A nanobody against a DUF2383 domain-containing protein from Marinomonas

Target, DUF2383 domain-containing protein (possibly one domain of a longer protein): MTQSKATMPTYSEADARLMLDIFSISFDSSVANATLYARSTNTLEQHVFQRVATQYRALSDSLLSRLMSLPKDSGTMNVEAGYIAKAYLMALKSSNKHAPSRVMSVNRQSLKRIRKMLRRITDRAFVGWLSQYLAWIQLTLDHVQYQRNAMALEQLSSMG
Starting nanobody, the first parent sequence: DVQLVESGGGLVQAGGSLGLSCAASGTISSIAVVGWYRQAPGKQREMVATSLTESYTKYADSAKGRFTISRDNAKNTVYLQMNSLKPEDTAVYYCNYRSLVKTKDGTEYWGQGTQVTVSS

The two are predicted to dock like this:
Amino acid sequence: MTQSKATMPTYSEADARLMLDIFSISFDSSVANATLYARSTNTLEQHVFQRVATQYRALSDSLLSRLMSLPKDSGTMNVEAGYIAKAYLMALKSSNKHAPSRVMSVNRQSLKRIRKMLRRITDRAFVGWLSQYLAWIQLTLDHVQYQRNAMALEQLSSMG
Amino acid sequence: DVQLVESGGGLVQAGGSLGLSCAASGTISSIAVVGWYRQAPGKQREMVATSLTESYTKYADSAKGRFTISRDNAKNTVYLQMNSLKPEDTAVYYCNYRSLVKTKDGTEYWGQGTQVTVSS
């Protein structure tokens, strides 16, 4: 493992603080979706929450790698729960029937907060890079919402 | 300019504990990665523990559960508590400071190292 001053990124203090906040939200989101995945017995829910957990984990791992200038697999990370963790905890305390939709609502809230912070970041390369991750996650969340809406309309239609 | 001085090394029996300190001659920014690395004879320097802030720490697999990194910003000091030491932990331990924020003095500093020797 080699570290070089020539390849180590630096940022403005304002950008660095925003990047830390984005990391915190991304990490909390990955943990919450992984938690729901692990406790779910519904195969369709498992696939949804595994995918969202993987996407937020990929984002948080990539952010950490950039911020610490360390390889993603350089050890075991310990992270204190951040601000959004309370919202996820409340959603996860819901009954098994309601927790999936409530976690998805917090997922959308998390992504919205990250976009708001991203608009304040001045490092253009970082903004471009992060925007691709956000688009990737947004497409998944939109697809899940569309499928839920379609299932609800089908249910109402069949009840007649 | 930041100077880092490690202390607390020494000889200890396997199973014992040792606390390392790293004092900085300037203010350690809360937006900085601080860490402990070690180098055994004939081996490459390897990460042992790092801290981005008090809230985000990372440990090498060989150190997890036995070692704890902490920082005291008021004293400009970073610590490594090492428990359940093994002969394989014998190495020179170095502290490292890396600022995420660009400064005119530079962004990365290393200490001179402190020897830790664990006898069987």
């Amino acid at each position: 493992m080699t570290q070089s001053k020539a390849t180590m990124p630096t940022y403005s203090e304002a950008d660095a603080r925003l990047m830390l906040d984005i990391f915190s939200i991304s990490f909390d989101s990955s943990v919450a979706n992984a938690t729901l995945y692990a406790r779910s017995t519904n195969t369709l829910e498992q696939h949804v929450f595994q995918r969202v957990a993987t996407q937020y984990r990929a984002l948080s791992d990539s952010l950490l790698s950039r911020l610490m200038s360390l390889p993603k697999d350089s050890g075991t990370m310990n992270v204190e729960a951040g601000y959004i963790a309370k919202a996820y905890l409340m959603a996860l305390k819901s009954s098994n029937k309601h927790a999936p939709s409530r976690v998805m609502s917090v997922n959308r809230q998390s992504l919205k907060r990250i976009r708001k912070m991203l608009r304040r970041i001045t490092d253009r390369a970082f903004v471009g890079w992060l925007s691709q991750y956000l688009a990737w996650i947004q497409l998944t969340l939109d697809h899940v919402q569309y499928q839920r809406n379609a299932m609800a309309l089908e249910q109402l239609s069949s009840m007649g | 300019d930041v100077q880092l001085v490690e202390s607390g090394g020494g000889l200890v029996q396997a199973g014992g504990s040792l606390g390392l300190s790293c004092a900085a001659s300037g203010t350690i920014s809360s937006i900085a990665v601080v860490g402990w690395y070690r180098q055994a004879p004939g081996k490459q320097r390897e990460m042992v523990a790092t801290s981005l802030t008090e809230s985000y720490t990372k440990y090498a697999d060989s150190a997890k559960g036995r070692f704890t990194i902490s920082r005291d910003n008021a004293k400009n000091t970073v610590y490594l508590q090492m428990n359940s030491l093994k002969p394989e932990d014998t190495a020179v331990y170095y502290c490292n400071y890396r600022s995420l924020v660009k400064t005119k003095d530079g962004t990365e500093y290393w200490g001179q190292g402190t020897q830790v020797t664990v006898s069987s």

Every structure and every binding effect described here is computed; none has been measured at the bench, and whether any of these nanobodies really binds is unknown. Residues are numbered sequentially along each chain as shown. Each design carries its mutations on the parent sequence, meaning the best design so far, and is compared with it.

The target offers a mixed surface. Its helices contribute a largely nonpolar patch, with Ala16, Leu20, Phe23, Leu64, Leu67 and Met68, bordered by the charged residues Glu13, Arg17 and Asp28. Beside it runs a strand, Asn78 to Ala81, whose backbone can pair with a binder. Loops around Met8 to Ser12 and Gly82 to Ala85 complete the site.

In the modelled starting complex, the nanobody's CDR2 lies along the target's strand. Binder residues Ser55, Thr57 and Tyr59 make backbone hydrogen bonds there and in the adjoining loop, while Leu52 and Tyr56 pack on the helices. Ile31 in CDR1 covers Glu13, Ala16 and Arg17. In CDR3, Arg98 and Leu100 reach Met8, Tyr11, Leu67 and Met68.

The first design combines Ile31Val in CDR1 with Lys102Arg in CDR3. In the parent sequence, Ile31 packs on the target's Glu13, Ala16 and Arg17, and Lys102 packs on Thr10. Predicted binding is much weaker, so the parent sequence stands. The model gives no dependable placement for either new side chain. Valine is smaller than isoleucine and may cover the helix less well, but the pair leaves the two effects unseparated.

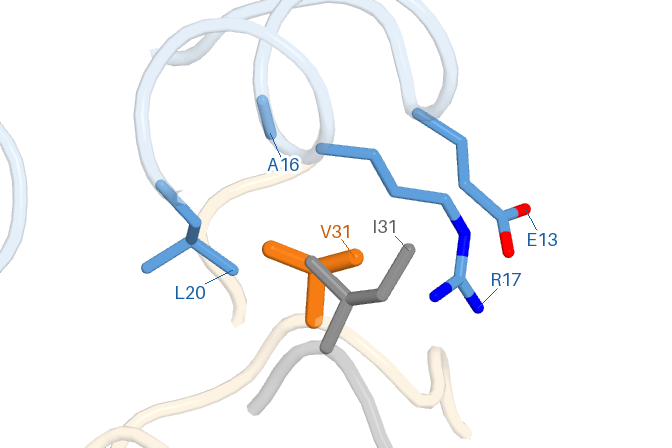
Ile31Val in close-up, with the old side chain gray, the new one orange, and the target's Glu13, Ala16, Arg17 and Leu20 blue. The close-ups each come from a single predicted structure, whose polar contacts are dashed; the text counts only contacts that most of the models share.

The next design carries Leu52Asp in CDR2 and Arg98Thr in CDR3. Leu52 packs on the target's Leu20, Leu67 and Met68; Arg98 packs on Met8 and hydrogen-bonds through its side chain to the backbone of Met68. Together the mutations are predicted to diminish binding greatly, and neither is kept. Their new contacts cannot be read reliably. Aspartate probably suits this spot poorly, since it sets a negative charge among nonpolar side chains.

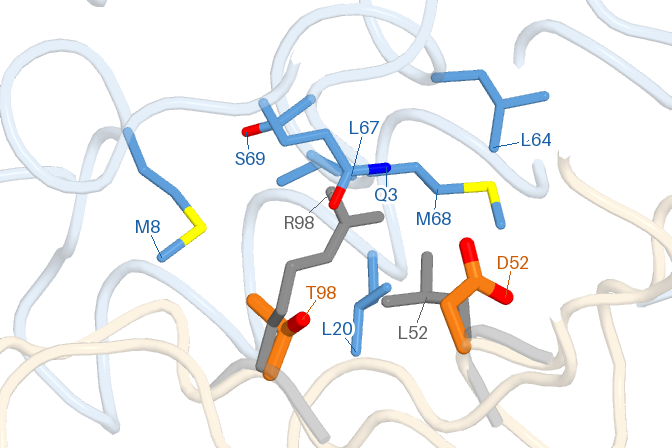
Leu52Asp and Arg98Thr, laid onto the earlier pose, near the target's Met8, Leu20, Leu67 and Met68.

Two CDR2 mutations follow, Ser51Phe and Tyr59His. Ser51 makes only marginal contact with the target's Met68, while the backbone of Tyr59 hydrogen-bonds with that of Thr76. The design is expected to reduce affinity by a large margin, and the parent sequence is retained. No trustworthy new contacts emerge. The old contacts do not explain the size of the loss, because a backbone hydrogen bond does not directly depend on the side chain; phenylalanine's added bulk at position 51 is one possible cause.

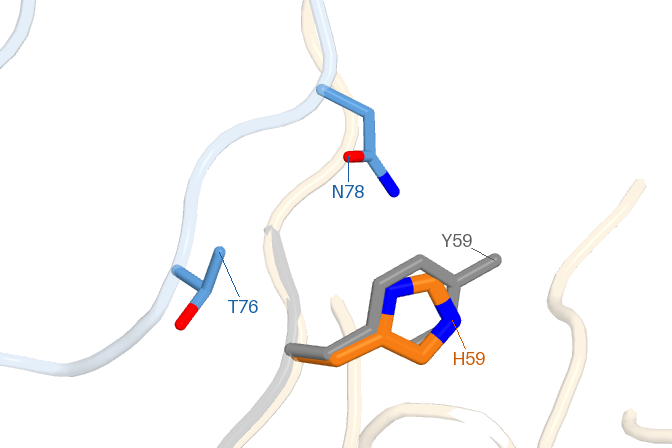
Tyr59His, laid onto the earlier pose, beside the target's Thr76 and Asn78.

Another design joins Ile31Gly to Tyr59Phe. Ile31 supplies the CDR1 packing on the target's Glu13, Ala16 and Arg17, and Tyr59 the backbone hydrogen bond with Thr76. Predicted binding is far weaker than that of the parent sequence, which remains in place. The placement of both replacements is uncertain. Glycine has no side chain with which to cover the helix, a likely contributor to the loss; the part played by Tyr59Phe is unresolved.

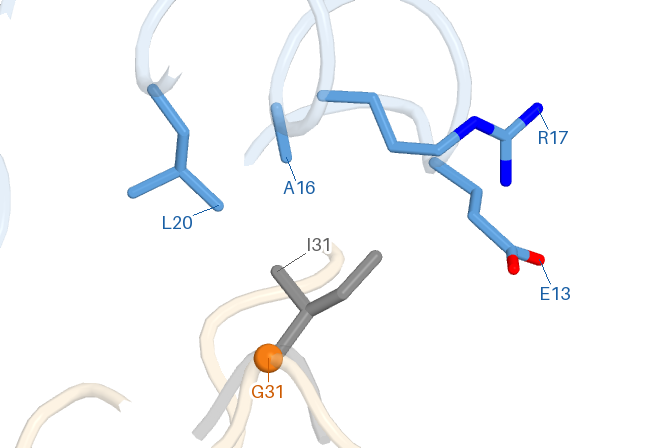
Ile31Gly, laid onto the earlier pose, facing the target's Glu13, Ala16, Arg17 and Leu20.

Thr50Gly in CDR2 is now paired with Glu108Leu in CDR3. Thr50 packs on the target's Leu70, and Glu108 lies against Lys5, a residue of opposite charge. The design is predicted to diminish binding, so both original residues stay. The model does not settle where the new residues rest. Leucine cannot offer Lys5 a negative charge, and glycine gives up the threonine side chain; either change could matter.

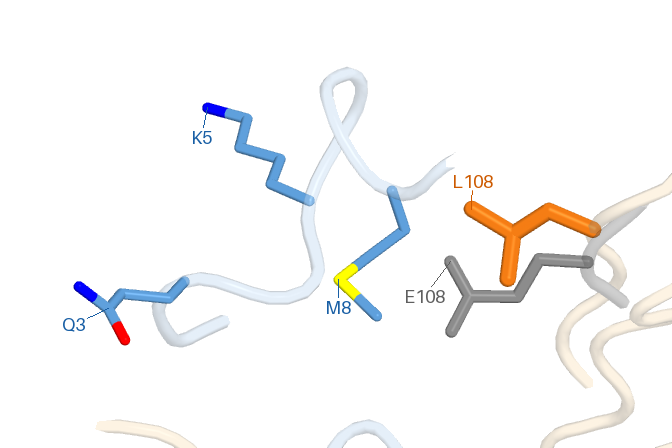
Glu108Leu in close-up, with the target's Gln3, Lys5 and Met8.

The following design has Ile31Asp and Arg98Lys. Ile31 packs on the target's Glu13, Ala16 and Arg17, whereas Arg98 packs on Met8 and its side chain hydrogen-bonds to the backbone of Met68. Affinity is expected to be reduced, and the parent sequence does not change. Neither substitution has a clear modelled contact. Aspartate brings a negative charge close to Glu13, which is plausibly unfavorable even with Arg17 nearby. Lysine keeps the positive charge of Arg98, so charge alone gives no reason to blame that mutation.

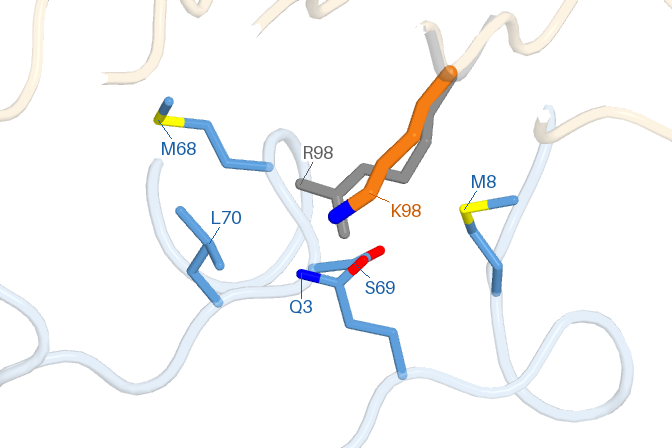
Arg98Lys, laid onto the earlier pose, near the target's Met8, Met68, Ser69 and Leu70.

Leu52Ile and Asn96Tyr come next. Leu52 sits in CDR2 against the target's Leu20, Leu67 and Met68; Asn96, in CDR3, has no steady contact with the target. Predicted binding is weaker, and neither mutation is carried forward. The new arrangement is not resolved with confidence. Isoleucine is as nonpolar as leucine but branches differently, so shape may count at position 52, though the much larger tyrosine at position 96 could equally be responsible.

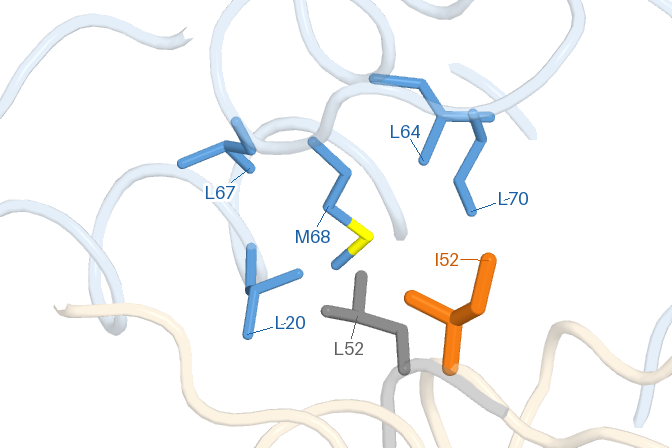
Leu52Ile in close-up, among the target's Leu20, Leu64, Leu67, Met68 and Leu70.

In the design with Ile31Phe and Tyr59Phe, the first mutation replaces the side chain packed on the target's Glu13, Ala16 and Arg17. The second replaces the residue whose backbone hydrogen-bonds with Thr76. The pair is predicted to diminish binding severely, leaving the parent sequence as it was. Where the two phenylalanines settle is unclear. The ring at position 31 is larger than isoleucine and may be too bulky for the space, but Tyr59Phe is present too and may share the cost.

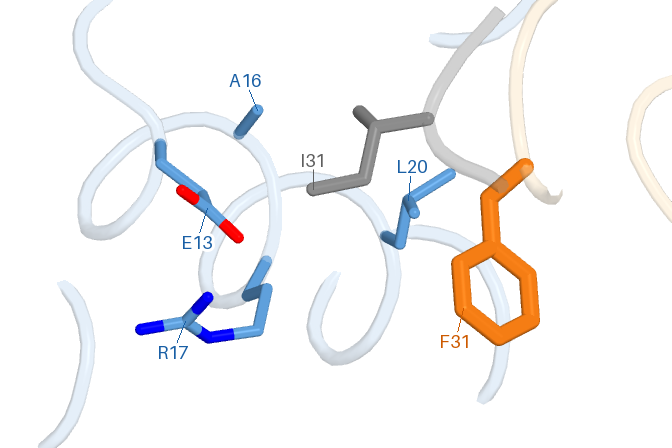
Ile31Phe, laid onto the earlier pose, against the target's Glu13, Ala16, Arg17 and Leu20.

A further design introduces Thr50Asp and Arg98Asn. Thr50 packs on the target's Leu70; Arg98 packs on Met8 and reaches the backbone of Met68 with a side-chain hydrogen bond. Binding is expected to be much weaker, and both mutations are dropped. No new contact can be assigned with confidence. Asparagine is shorter than arginine and uncharged, so it probably cannot replace both of the old contacts, while aspartate places a charge near nonpolar Leu70.

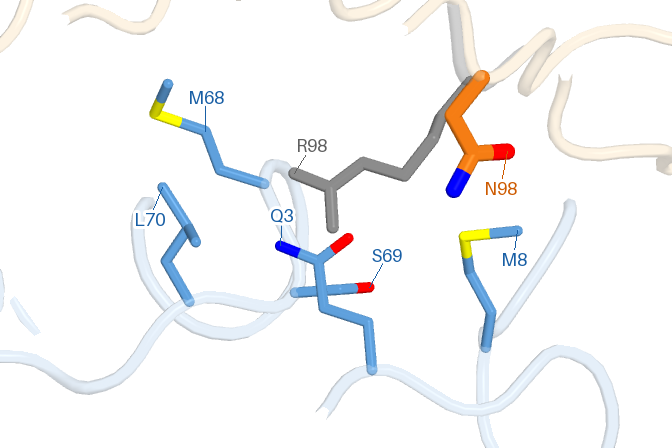
Arg98Asn, laid onto the earlier pose, near the target's Met8, Met68, Ser69 and Leu70.

Two CDR3 mutations are then combined, Asn96Arg and Leu100His. Asn96 makes no steady contact with the target. Leu100 packs on Leu67, and its backbone pairs with that of Tyr11. This design is predicted to weaken binding by a wide margin, so the parent sequence persists. The contacts of the new residues remain undetermined. Histidine is more polar than leucine and likely a poorer partner for Leu67, although the added arginine also goes untested on its own.

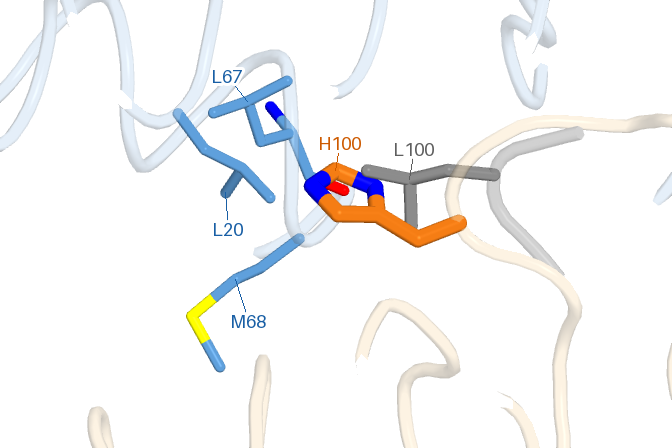
Leu100His, laid onto the earlier pose, near the target's Leu20, Leu67 and Met68.

The next design pairs Ile31Leu with Ser55Arg. Ile31 packs on the target's Glu13, Ala16 and Arg17. Ser55, in CDR2, packs on Glu80 and hydrogen-bonds with it through both backbone and side chain. The design is predicted to boost binding, and both mutations enter the parent sequence. Leu31 still packs on Glu13 and Arg17. Arg55 keeps the backbone hydrogen bond and the packing on Glu80, while Arg98 gains a hydrogen bond to the backbone of Leu67. A positive charge near Glu80 may help, but the gain belongs to the pair.

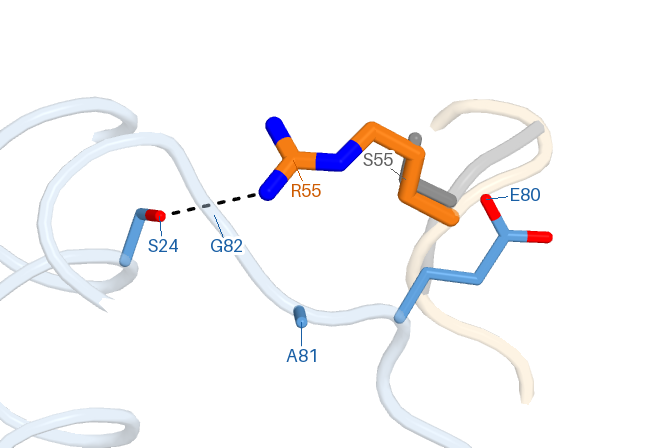
Ser55Arg in close-up, with the target's Ser24, Glu80, Ala81 and Gly82.

From this new parent sequence, a design changes two neighbors in CDR2, Thr57Gly and Lys58Val. The backbone of Thr57 hydrogen-bonds with that of the target's Asn78. The Lys58 side chain hydrogen-bonds to Ser74 and to the backbone of Pro71, and packs on Ser74 and Gly75. Predicted binding is stronger, and both mutations are carried forward. The pose shifts: Gly57 now pairs with Glu80, and Val58 packs on Leu64, Met68 and Met77. Leu52 exchanges Leu67 and Met68 for Phe23, and Arg55 forms a salt bridge with Asp28. Valine's nonpolar side chain plausibly suits its new neighbors, though the two mutations are not separated.

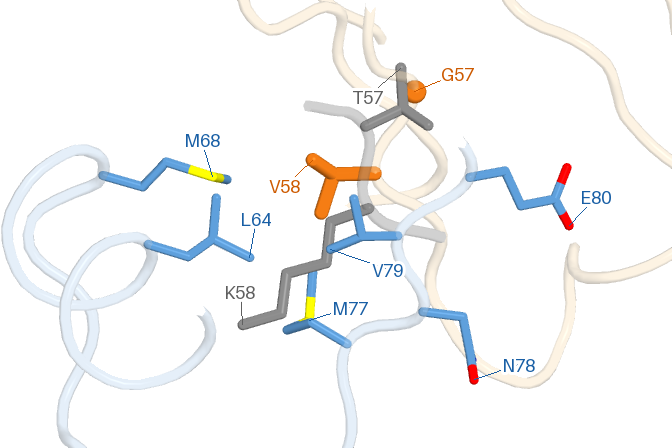
Thr57Gly and Lys58Val, with the old binder laid onto the new pose, near the target's Leu64, Met68, Met77, Asn78 and Glu80.

Val34Leu in CDR1 and Gly57Ser in CDR2 make up the following design. Val34 has no steady target contact, and the backbone of Gly57 pairs with that of Glu80. Affinity is expected to be reduced, so Val34 and Gly57 remain. Leu34 also lacks a steady contact. Ser57 pairs with Asn78 instead, as Thr57 did, and the pose moves: Leu52 returns to Leu67 and Met68, and Arg55 loses its salt bridge with Asp28. Perhaps only glycine, with no side chain, readily permits the pairing with Glu80.

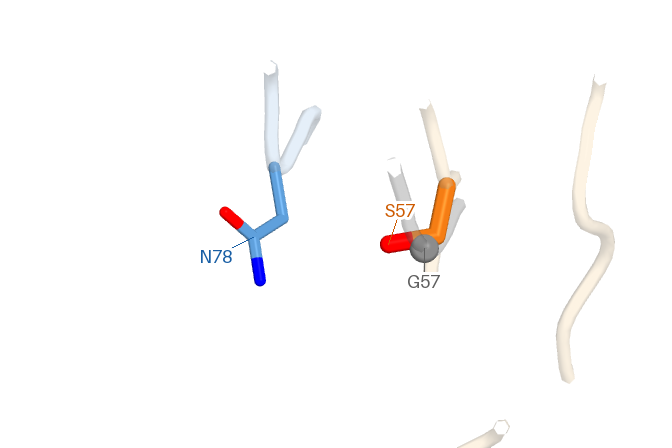
Gly57Ser, with the old binder laid onto the new pose, beside the target's Asn78.

Gly57Ser also appears with Thr103Gln in CDR3. Gly57 holds the backbone hydrogen bond with the target's Glu80, whereas Thr103 has no steady contact. Predicted binding is weaker, and the parent sequence is kept. Ser57 pairs with Asn78, and Gln103 finds no steady contact. As the pose shifts, Leu52 loses Phe23 but gains Met68, and Thr50 loses its packing on Met68. The result fits a preference for glycine at position 57, without excluding a cost from Thr103Gln.

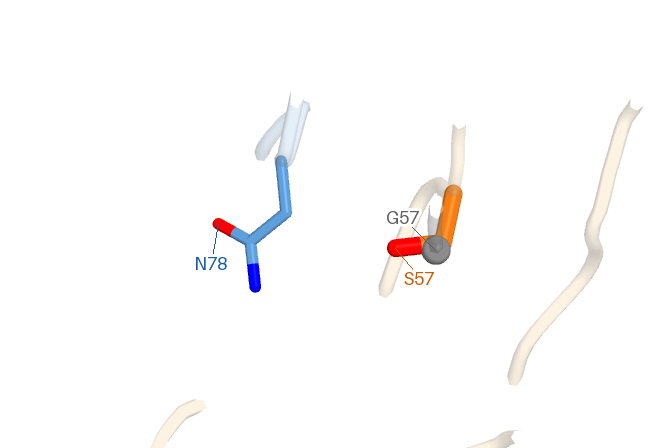
Gly57Ser in a second design, with the old binder laid onto the new pose, beside the target's Asn78.

Arg55Tyr and Lys102Ser are the mutations of the next design. Arg55 forms a salt bridge with the target's Asp28, pairs with the backbone of Gly82, and both packs on and hydrogen-bonds with Tyr83. Lys102 packs on Thr10. Together they are predicted to diminish binding sharply, and neither is adopted. The model offers no firm position for the new side chains. Tyrosine has no positive charge to pair with Asp28, a probable part of the loss.

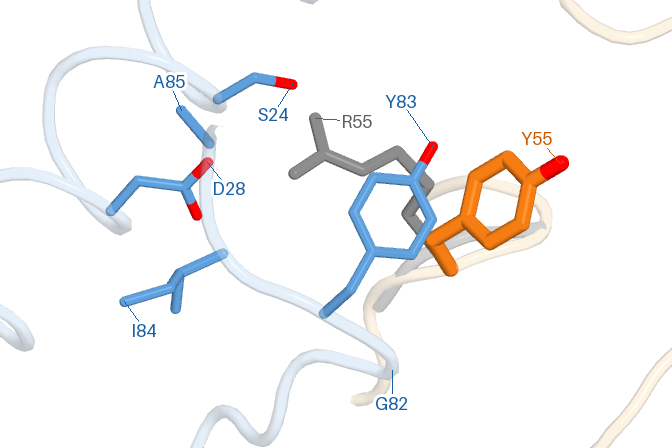
Arg55Tyr, laid onto the earlier pose, near the target's Ser24, Asp28, Gly82 and Tyr83.

One more design brings together Leu31Met and Leu100Tyr. Leu31 packs on the target's Glu13, Ala16 and Arg17. Leu100 packs on Leu20 and Leu67, and its backbone pairs with Tyr11. Predicted binding is far weaker, and both leucines are retained. The new contacts are too uncertain to interpret. Tyrosine is larger and more polar than leucine, so it may fit badly between Leu20 and Leu67; the share due to Leu31Met is unknown.

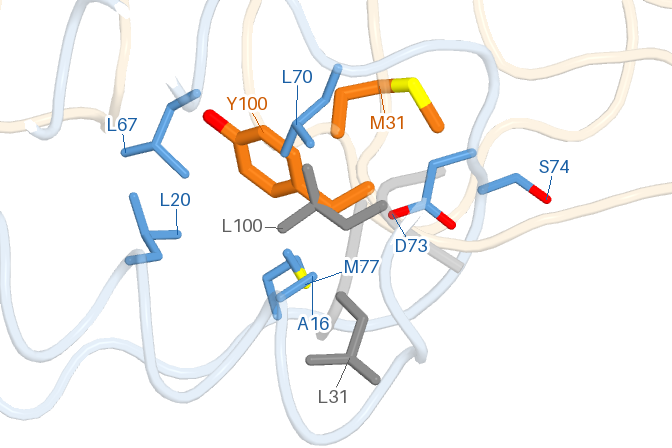
Leu31Met and Leu100Tyr in close-up, near the target's Ala16, Leu20, Leu67 and Leu70.

The best design overall is therefore the parent sequence reached with Thr57Gly and Lys58Val. It differs from the starting nanobody by Ile31Leu, Ser55Arg, Thr57Gly and Lys58Val, and its predicted binding is far stronger. The modelled interface deserves moderate confidence.

Final nanobody: DVQLVESGGGLVQAGGSLGLSCAASGTISSLAVVGWYRQAPGKQREMVATSLTERYGVYADSAKGRFTISRDNAKNTVYLQMNSLKPEDTAVYYCNYRSLVKTKDGTEYWGQGTQVTVSS

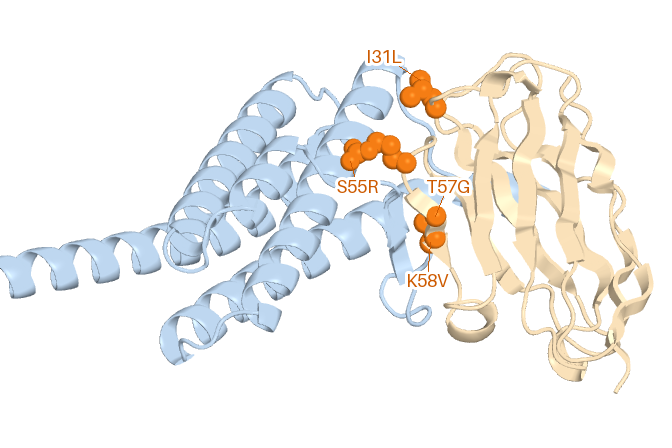
The whole final complex, with the target pale blue, the binder pale orange, and the side chains that differ from the start shown as orange spheres.

What the predictions favor for this target is a CDR2 that pairs with the strand and covers the nonpolar helices, supported by CDR1 and CDR3. Position 52 favors leucine, against Leu20 and Phe23; aspartate and isoleucine both occur in weaker designs. Position 58 favors a nonpolar side chain such as valine, facing Leu64, Met68 and Met77. Position 57 favors glycine, as both designs with serine lose the pairing with Glu80. Position 55 favors arginine, which can meet Asp28 and Tyr83.

Leucine is the favored choice at position 31, where valine, glycine, aspartate, phenylalanine and methionine all appear in weaker designs, and at position 100, where histidine and tyrosine do. Arg98 is best left alone: threonine, lysine and asparagine all accompany losses. Thr50, Tyr59 and Lys102 also merit caution, since every design that changes them is predicted to bind less well. The predictions advise against placing acidic groups over the nonpolar patch or beside Glu13, and against giving up the positive charge near Asp28. Because the mutations come in pairs, these are preferences to test one at a time, not settled rules.